Mutating a minibinder against a BolA family transcriptional regulator

The target was a BolA family transcriptional regulator from Alphaproteobacteria: MKRKLKIEKIINENINCKLLEVLDVSESHRGHQGFKEGVETHFKILIVSDDFEDVSRLGRQKHLNNLLAKEFKVDLHSVTYQLFTTKEQK

The starting binder was: MSELDKILEELYKAAYEGDVKAAEELMDKLKEIFKDDPDVELSIEPDEEDDSGIILLTAKIDGELEEFLSYPGRPDMVLPEFVDLLKKRAQ

In silico complex, binder last:
């Protein structure tokens, strides 16, 4: 399974997303640590979910990293997240 | 090497070592560098657990919020993107 699709599946199974965008940005990180030719190593992820209400910004980030922990043990090197509630999106 | 480059290299080392106090001091220096740019807001938030060494770095540039969670031993996961963002803005 392509890593983008696997990440989308993991997130959708654990978070009620109003919006989910998973972007493979590995090519723009050519030359950075962790880059591997032909491997999906770097992602940018946007989530809008009211599951984040009453969760600190740091707590949201840790939660997402915990959900993807298995992927980080393989070849996922880096993810940057934008994690908002529907009210915060604007 | 510019002052910005030196501070960002030191921040990477502090993040690697989990030296939260050093990272907070370096963030203050970054804020000073960007103090005259009203569209740049920078902050750092240490993890609530003592001794974790985890920090959240935040940059809001032109209204766009970006957050970078750094774990000791693994600043390479996010710090290069934070560094690139600030260097691009300072050009």
């Amino acid at each position: 399974m392509k890593r983008k699709l696997k990440i989308e599946k993991i997130i959708n199974e654990n978070i009620n997303c109003k919006l989910l965008e998973v972007l493979d940005v590995s090519e723009s990180h050519r030359g950075h640590q962790g880059f591997k030719e032909g491997v999906e190593t770097h992602f940018k992820i946007l989530i809008v979910s009211d599951d984040f209400e009453d969760v600190s910004r740091l707590g949201r980030q840790k939660h997402l990293n915990n959900l993807l922990a298995k992927e980080f043990k393989v070849d996922l090197h880096s993810v940057t997240y934008q994690l908002f509630t529907t009210k915060e999106q604007k | 090497m510019s002052e910005l480059d030196k501070i960002l290299e030191e921040l990477y080392k502090a993040a690697y070592e989990g030296d939260v106090k050093a990272a907070e001091e370096l963030m203050d220096k970054l804020k000073e560098i960007f103090k005259d740019d009203p569209d740049v807001e920078l902050s750092i938030e240490p993890d609530e657990e003592d001794d974790s060494g985890i920090i959240l770095l935040t940059a809001k540039i032109d209204g766009e919020l970006e957050e970078f969670l750094s774990y000791p031993g693994r600043p390479d996961m996010v710090l290069p993107e934070f560094v690139d963002l600030l260097k691009k803005r300072a050009q």

All structures and binding effects described here were predicted, and none were measured.

1. The starting design was the first reference, meaning the best design so far. Glu81Asp shortened a residue in binder helix 3 that hydrogen-bonded to target His29 and rested against His29 and Thr80. The variant scored above the start and became the reference. Asp81 kept its hold on His29 but left Thr80, while binder Asp84 gained a hydrogen bond to target His32. The shorter acid may have let the helix settle nearer these histidines.

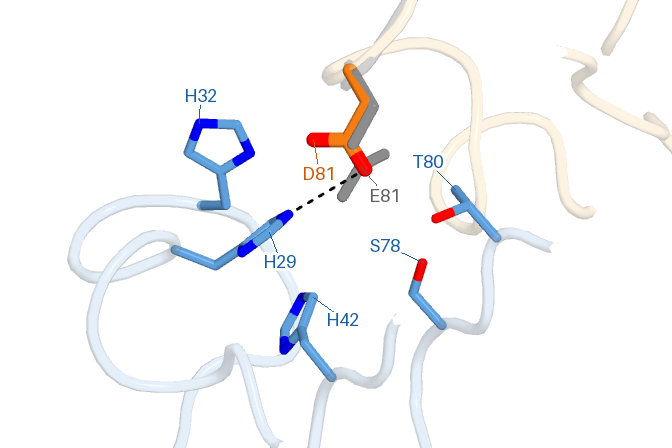
Glu81Asp near target His29, His32 and Thr80, with the old side chain in gray, the new one in orange and target residues in blue. Here and below, any dashes link polar atoms that lie close in one sampled model; some don't hold up in repeat predictions, and the text doesn't count them.

2. In binder strand 2, Leu56Phe enlarged a leucine nestled against Arg57, Leu58 and Gln61 on a target helix. The predicted effect was negative, so leucine stayed. The ring reached the same residues, but elsewhere the binder lost contacts with target Leu58 and Thr80 and a backbone hydrogen bond to Gln82. Its bulk probably nudged the binder out of position.

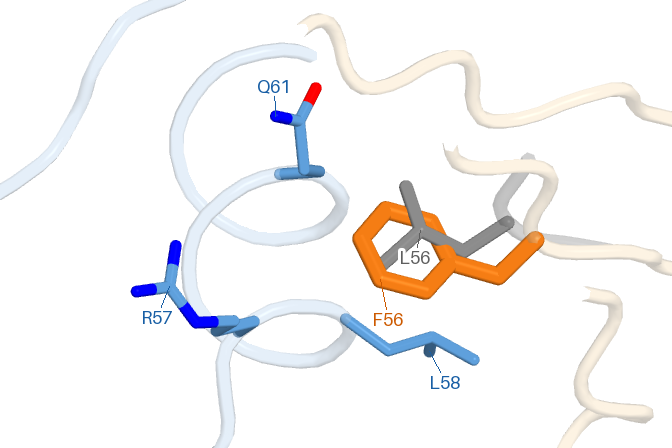
Leu56Phe beside target Arg57, Leu58 and Gln61.

3. Glu67Lys reversed a charge in binder strand 3, where glutamate lay along target Arg57, formed a salt bridge with it and hydrogen-bonded to Gln61. The variant scored far below the reference and was dropped. No reliable binding arrangement emerged, plausibly because attraction to the arginine had become repulsion.

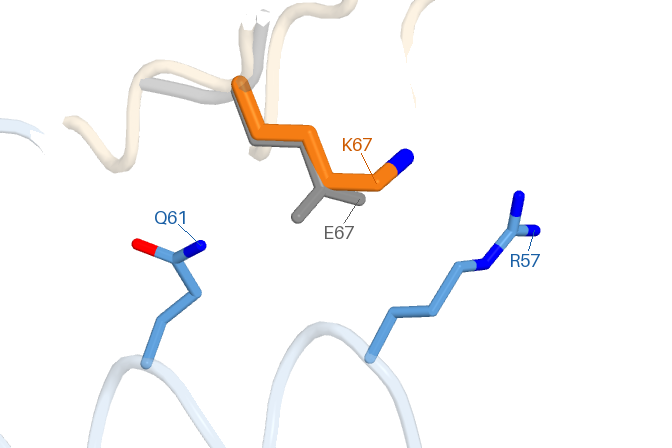
Glu67Lys with target Arg57 and Gln61.

4. Leu65His + Leu69Glu changed the same strand. Binder Leu65 made a backbone hydrogen bond to target Gln82 and touched Phe84, while binder Leu69 leaned on target Leu58, Gln61 and Lys62. The pair was predicted to be very harmful and was discarded. The binder could not be placed with confidence. Polar groups may have suited these packing sites poorly, though neither mutation was tested alone.

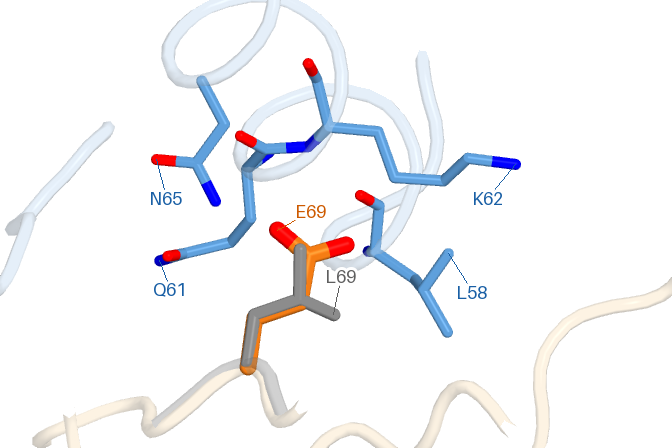
Leu69Glu, overlaid on the reference pose, near target Leu58, Gln61 and Lys62.

5. Asp47Phe + Leu56Lys replaced a binder loop aspartate, which touched target Leu58 and paired with Lys62, and the leucine facing target Arg57, Leu58 and Gln61. The predicted effect was strongly negative, and the reference stood. The modelled complex was too uncertain to read. Removing a salt bridge and putting a positive charge near Arg57 could each have contributed.

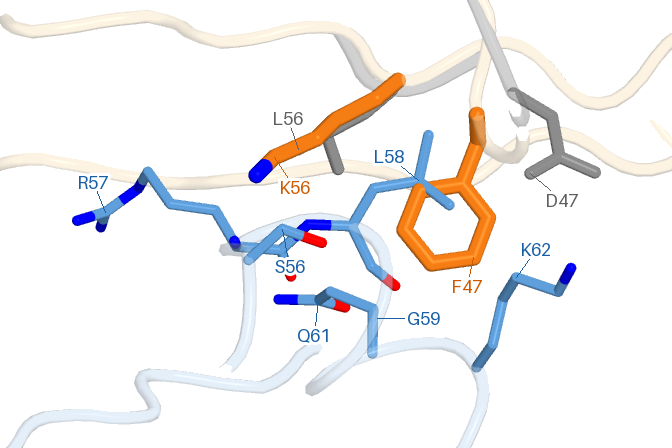
Asp47Phe + Leu56Lys, overlaid on the reference pose, near target Arg57, Leu58, Gln61 and Lys62.

6. Leu56Tyr + Arg74Glu altered that same leucine against the target helix, along with a binder loop arginine that grazed target His77. This variant scored far below the reference and was set aside. Tyr56 met target Arg57 and Leu58 but not Gln61, and Glu74 found no lasting partner. Binder Glu67 also lost its packing against Arg57 and its hydrogen bond to Gln61. Crowding by the ring seemed plausible, although the charge reversal may have shared the blame.

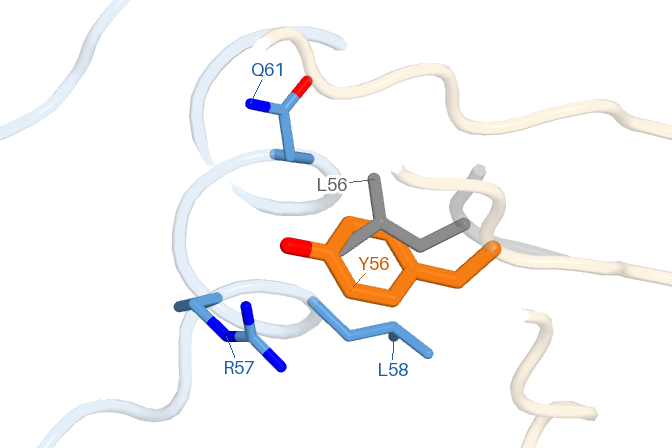
Leu56Tyr beside target Arg57, Leu58 and Gln61.

7. Leu57Phe + Tyr71Phe changed a binder strand 2 leucine with no persistent target contact and a loop tyrosine that brushed target Lys62 and Asn65. The pair was predicted to be harmless but offered no clear gain, and it was not kept. Phe57 stayed off the target, Phe71 brushed only Asn65, and binder Leu69 slipped away from target Leu58. These peripheral positions apparently tolerated the swaps.

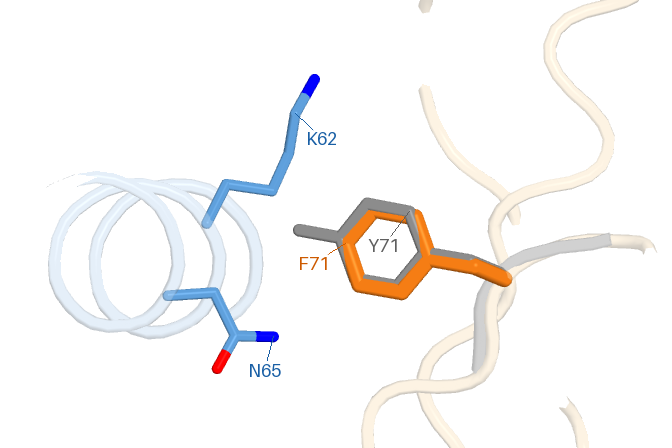
Tyr71Phe near target Lys62 and Asn65.

8. Glu45Trp + Asp84Tyr put aromatic rings in place of a binder strand 1 glutamate resting on target Leu58 and the helix 3 aspartate bonded to target His32. The variant scored below the reference, which was retained. Trp45 only skimmed Leu58, and Tyr84 made no stable contact. Either the looser packing or the missing hydrogen bond could have accounted for the decline.

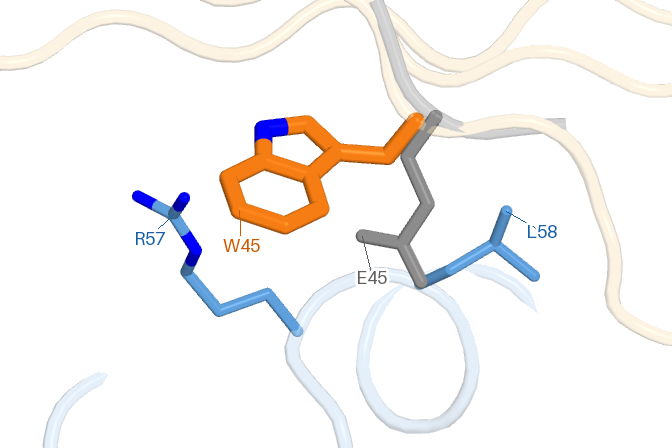
Glu45Trp near target Arg57 and Leu58.

9. Arg74Asp, on its own, made an acid of the binder loop arginine that lightly touched target His77. It was predicted to be harmful, so arginine remained. Asp74 had no lasting contact with the target. Losing so faint a touch hardly explained the result, and an effect on local charge or loop shape was only a possibility.

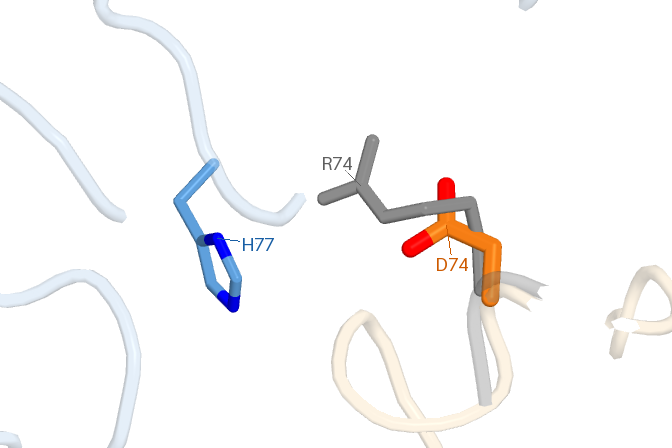
Arg74Asp near target His77.

10. Asp47Thr + Glu66Asp involved the binder loop aspartate that met target Leu58 and Lys62, and a strand 3 glutamate that formed a salt bridge with target Lys44. The predicted effect was large and negative, and neither mutation was kept. No dependable pose was found. Threonine lacked the charge to pair with Lys62, and the shorter Asp66 may have fallen short of Lys44, but their effects could not be separated.

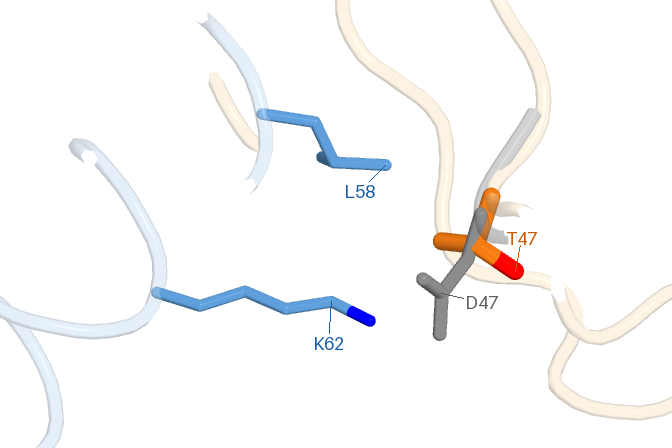
Asp47Thr with target Leu58 and Lys62.

11. Glu45Ile + Phe68Tyr made the binder residue on target Leu58 nonpolar and added a hydroxyl to the strand 3 ring lying on target Thr80. The variant scored above the reference and replaced it. Ile45 made only light contact with target Arg57 and Leu58, and Tyr68 stayed on Thr80. These contacts did not explain the gain, and neither mutation could be credited alone.

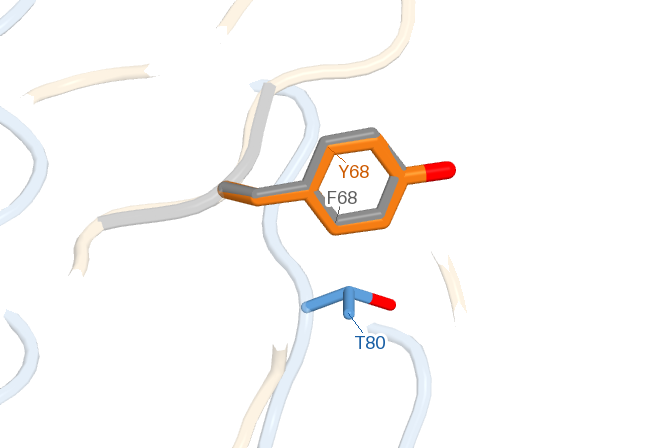
Phe68Tyr beside target Thr80.

12. Leu26Ala trimmed a residue in binder helix 2 that had no regular contact with the target. The variant scored about level with the reference, which stayed unchanged. Alanine did not engage the target either, so the position probably mattered little to the interface.

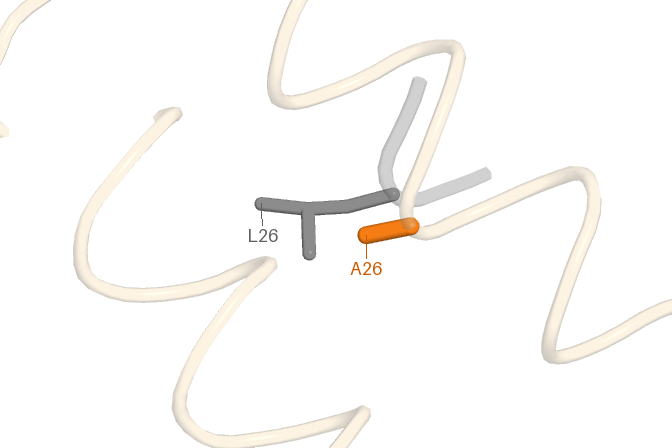
Leu26Ala, with no target residue near enough to be drawn.

13. Leu65Ile + Glu66Lys changed neighbors in binder strand 3: the leucine touching target Phe84 and bonded through its backbone to Gln82, and the glutamate paired with target Lys44. The predicted effect was negative, and the variant was dropped. Ile65 preserved the backbone bond but lost Phe84, while Lys66 sat close to the positive Lys44. Repulsion, reduced packing or both were the likely causes.

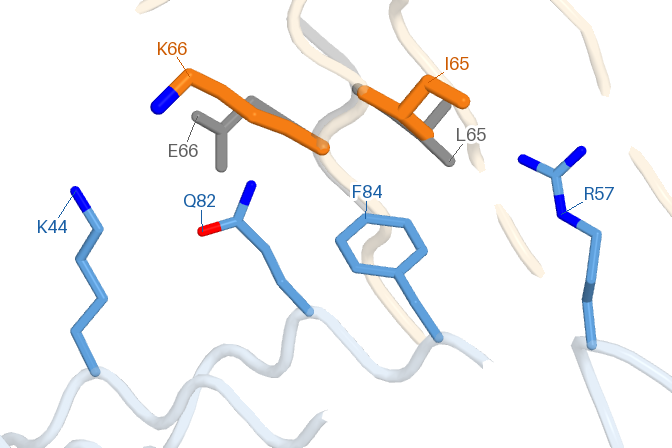
Leu65Ile + Glu66Lys with target Lys44, Arg57, Gln82 and Phe84.

14. Ile45Gln put a polar amide where the binder's isoleucine grazed target Arg57 and Leu58. The mutation was predicted to be harmful, so isoleucine stayed. Gln45 retained only a faint touch on Leu58. The comparison suggested that a compact hydrophobic side chain suited the edge of that leucine better than a flexible polar one.

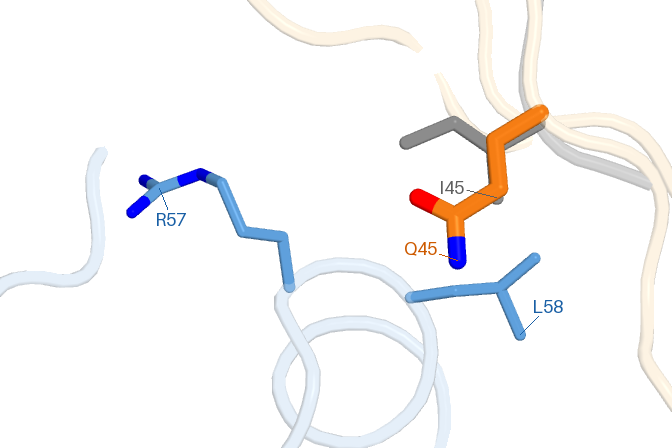
Ile45Gln near target Arg57 and Leu58.

15. Met77Gln + Val78Asn introduced amides into binder helix 3. The methionine had rested on target Phe72 and made a backbone hydrogen bond to Ser78, while the valine had just reached target Ser78, Val79 and Thr80. The predicted effect was positive, and the variant became the reference. Gln77 gave up Phe72, kept the backbone bond and added a hydrogen bond to the backbone of target His77. Asn78 hydrogen-bonded to target Ser78, although binder Leu69 lost touch with target Leu58. Together, the new polar bonds probably outweighed the lost packing.

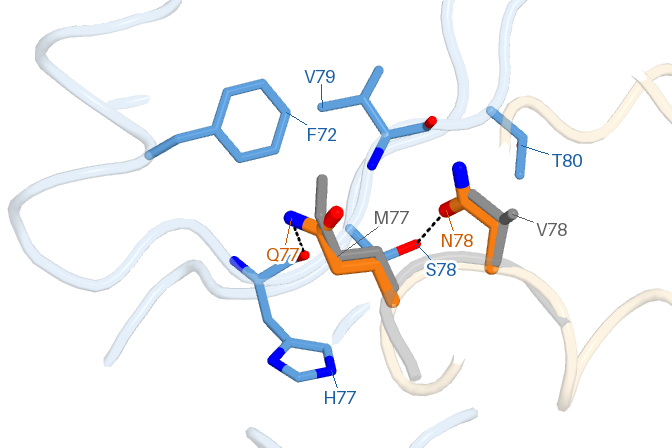
Met77Gln + Val78Asn with target Phe72, His77, Ser78, Val79 and Thr80.

16. Asp81Glu lengthened the binder aspartate that both hydrogen-bonded to target His29 and lay against it, restoring the starting residue. The variant scored below the reference, and aspartate was retained. Glu81 kept the hydrogen bond but lost the packing. As in the first variant, the shorter acid appeared to fit this site better.

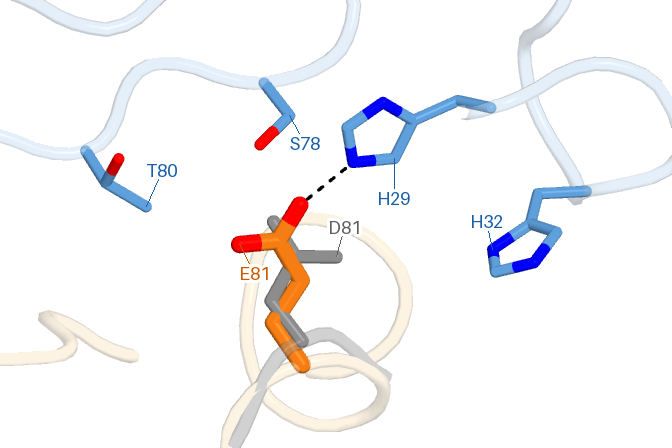
Asp81Glu near target His29, His32, Ser78 and Thr80.

The best design overall was variant 15, carrying Glu45Ile + Phe68Tyr + Met77Gln + Val78Asn + Glu81Asp. It scored far above the start, and its interface was predicted with confidence. Its sequence was: MSELDKILEELYKAAYEGDVKAAEELMDKLKEIFKDDPDVELSIIPDEEDDSGIILLTAKIDGELEEYLSYPGRPDQNLPDFVDLLKKRAQ

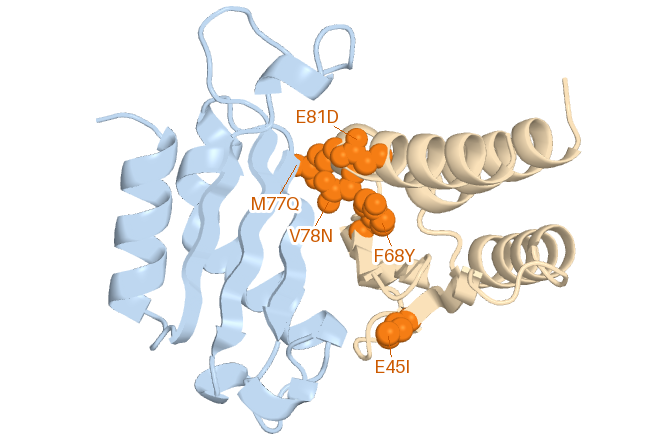
The whole final complex, with the target in pale blue, the binder in pale orange and side chains that differ from the start as orange spheres.

At the target helix bearing Arg57, Leu58, Gln61 and Lys62, the predictions favored moderately sized hydrophobic side chains flanked by acids. In the final model, binder Ile45, Leu56 and Leu69 supplied the packing, while binder Asp47 and Glu67 formed salt bridges with target Lys62 and Arg57, respectively.

Along the target's strands, the favored binder kept Leu65 against target Phe84 with a backbone bond to Gln82, Glu66 opposite target Lys44, and an aromatic ring at position 68 on target Thr80. In binder helix 3, the predictions preferred hydrogen-bonding groups: the amide pair Gln77 and Asn78 facing target His77 and Ser78, and the short acid Asp81 at target His29.

The predictions argued against an aromatic ring at binder position 56, a positive charge at 67, an acid at 74, glutamine at 45 and the longer acid at 81. On the less certain evidence of paired mutations, they also disfavored lysine at 56 or 66, polar replacements for the leucines at 65 and 69, and removal of the acid at 47.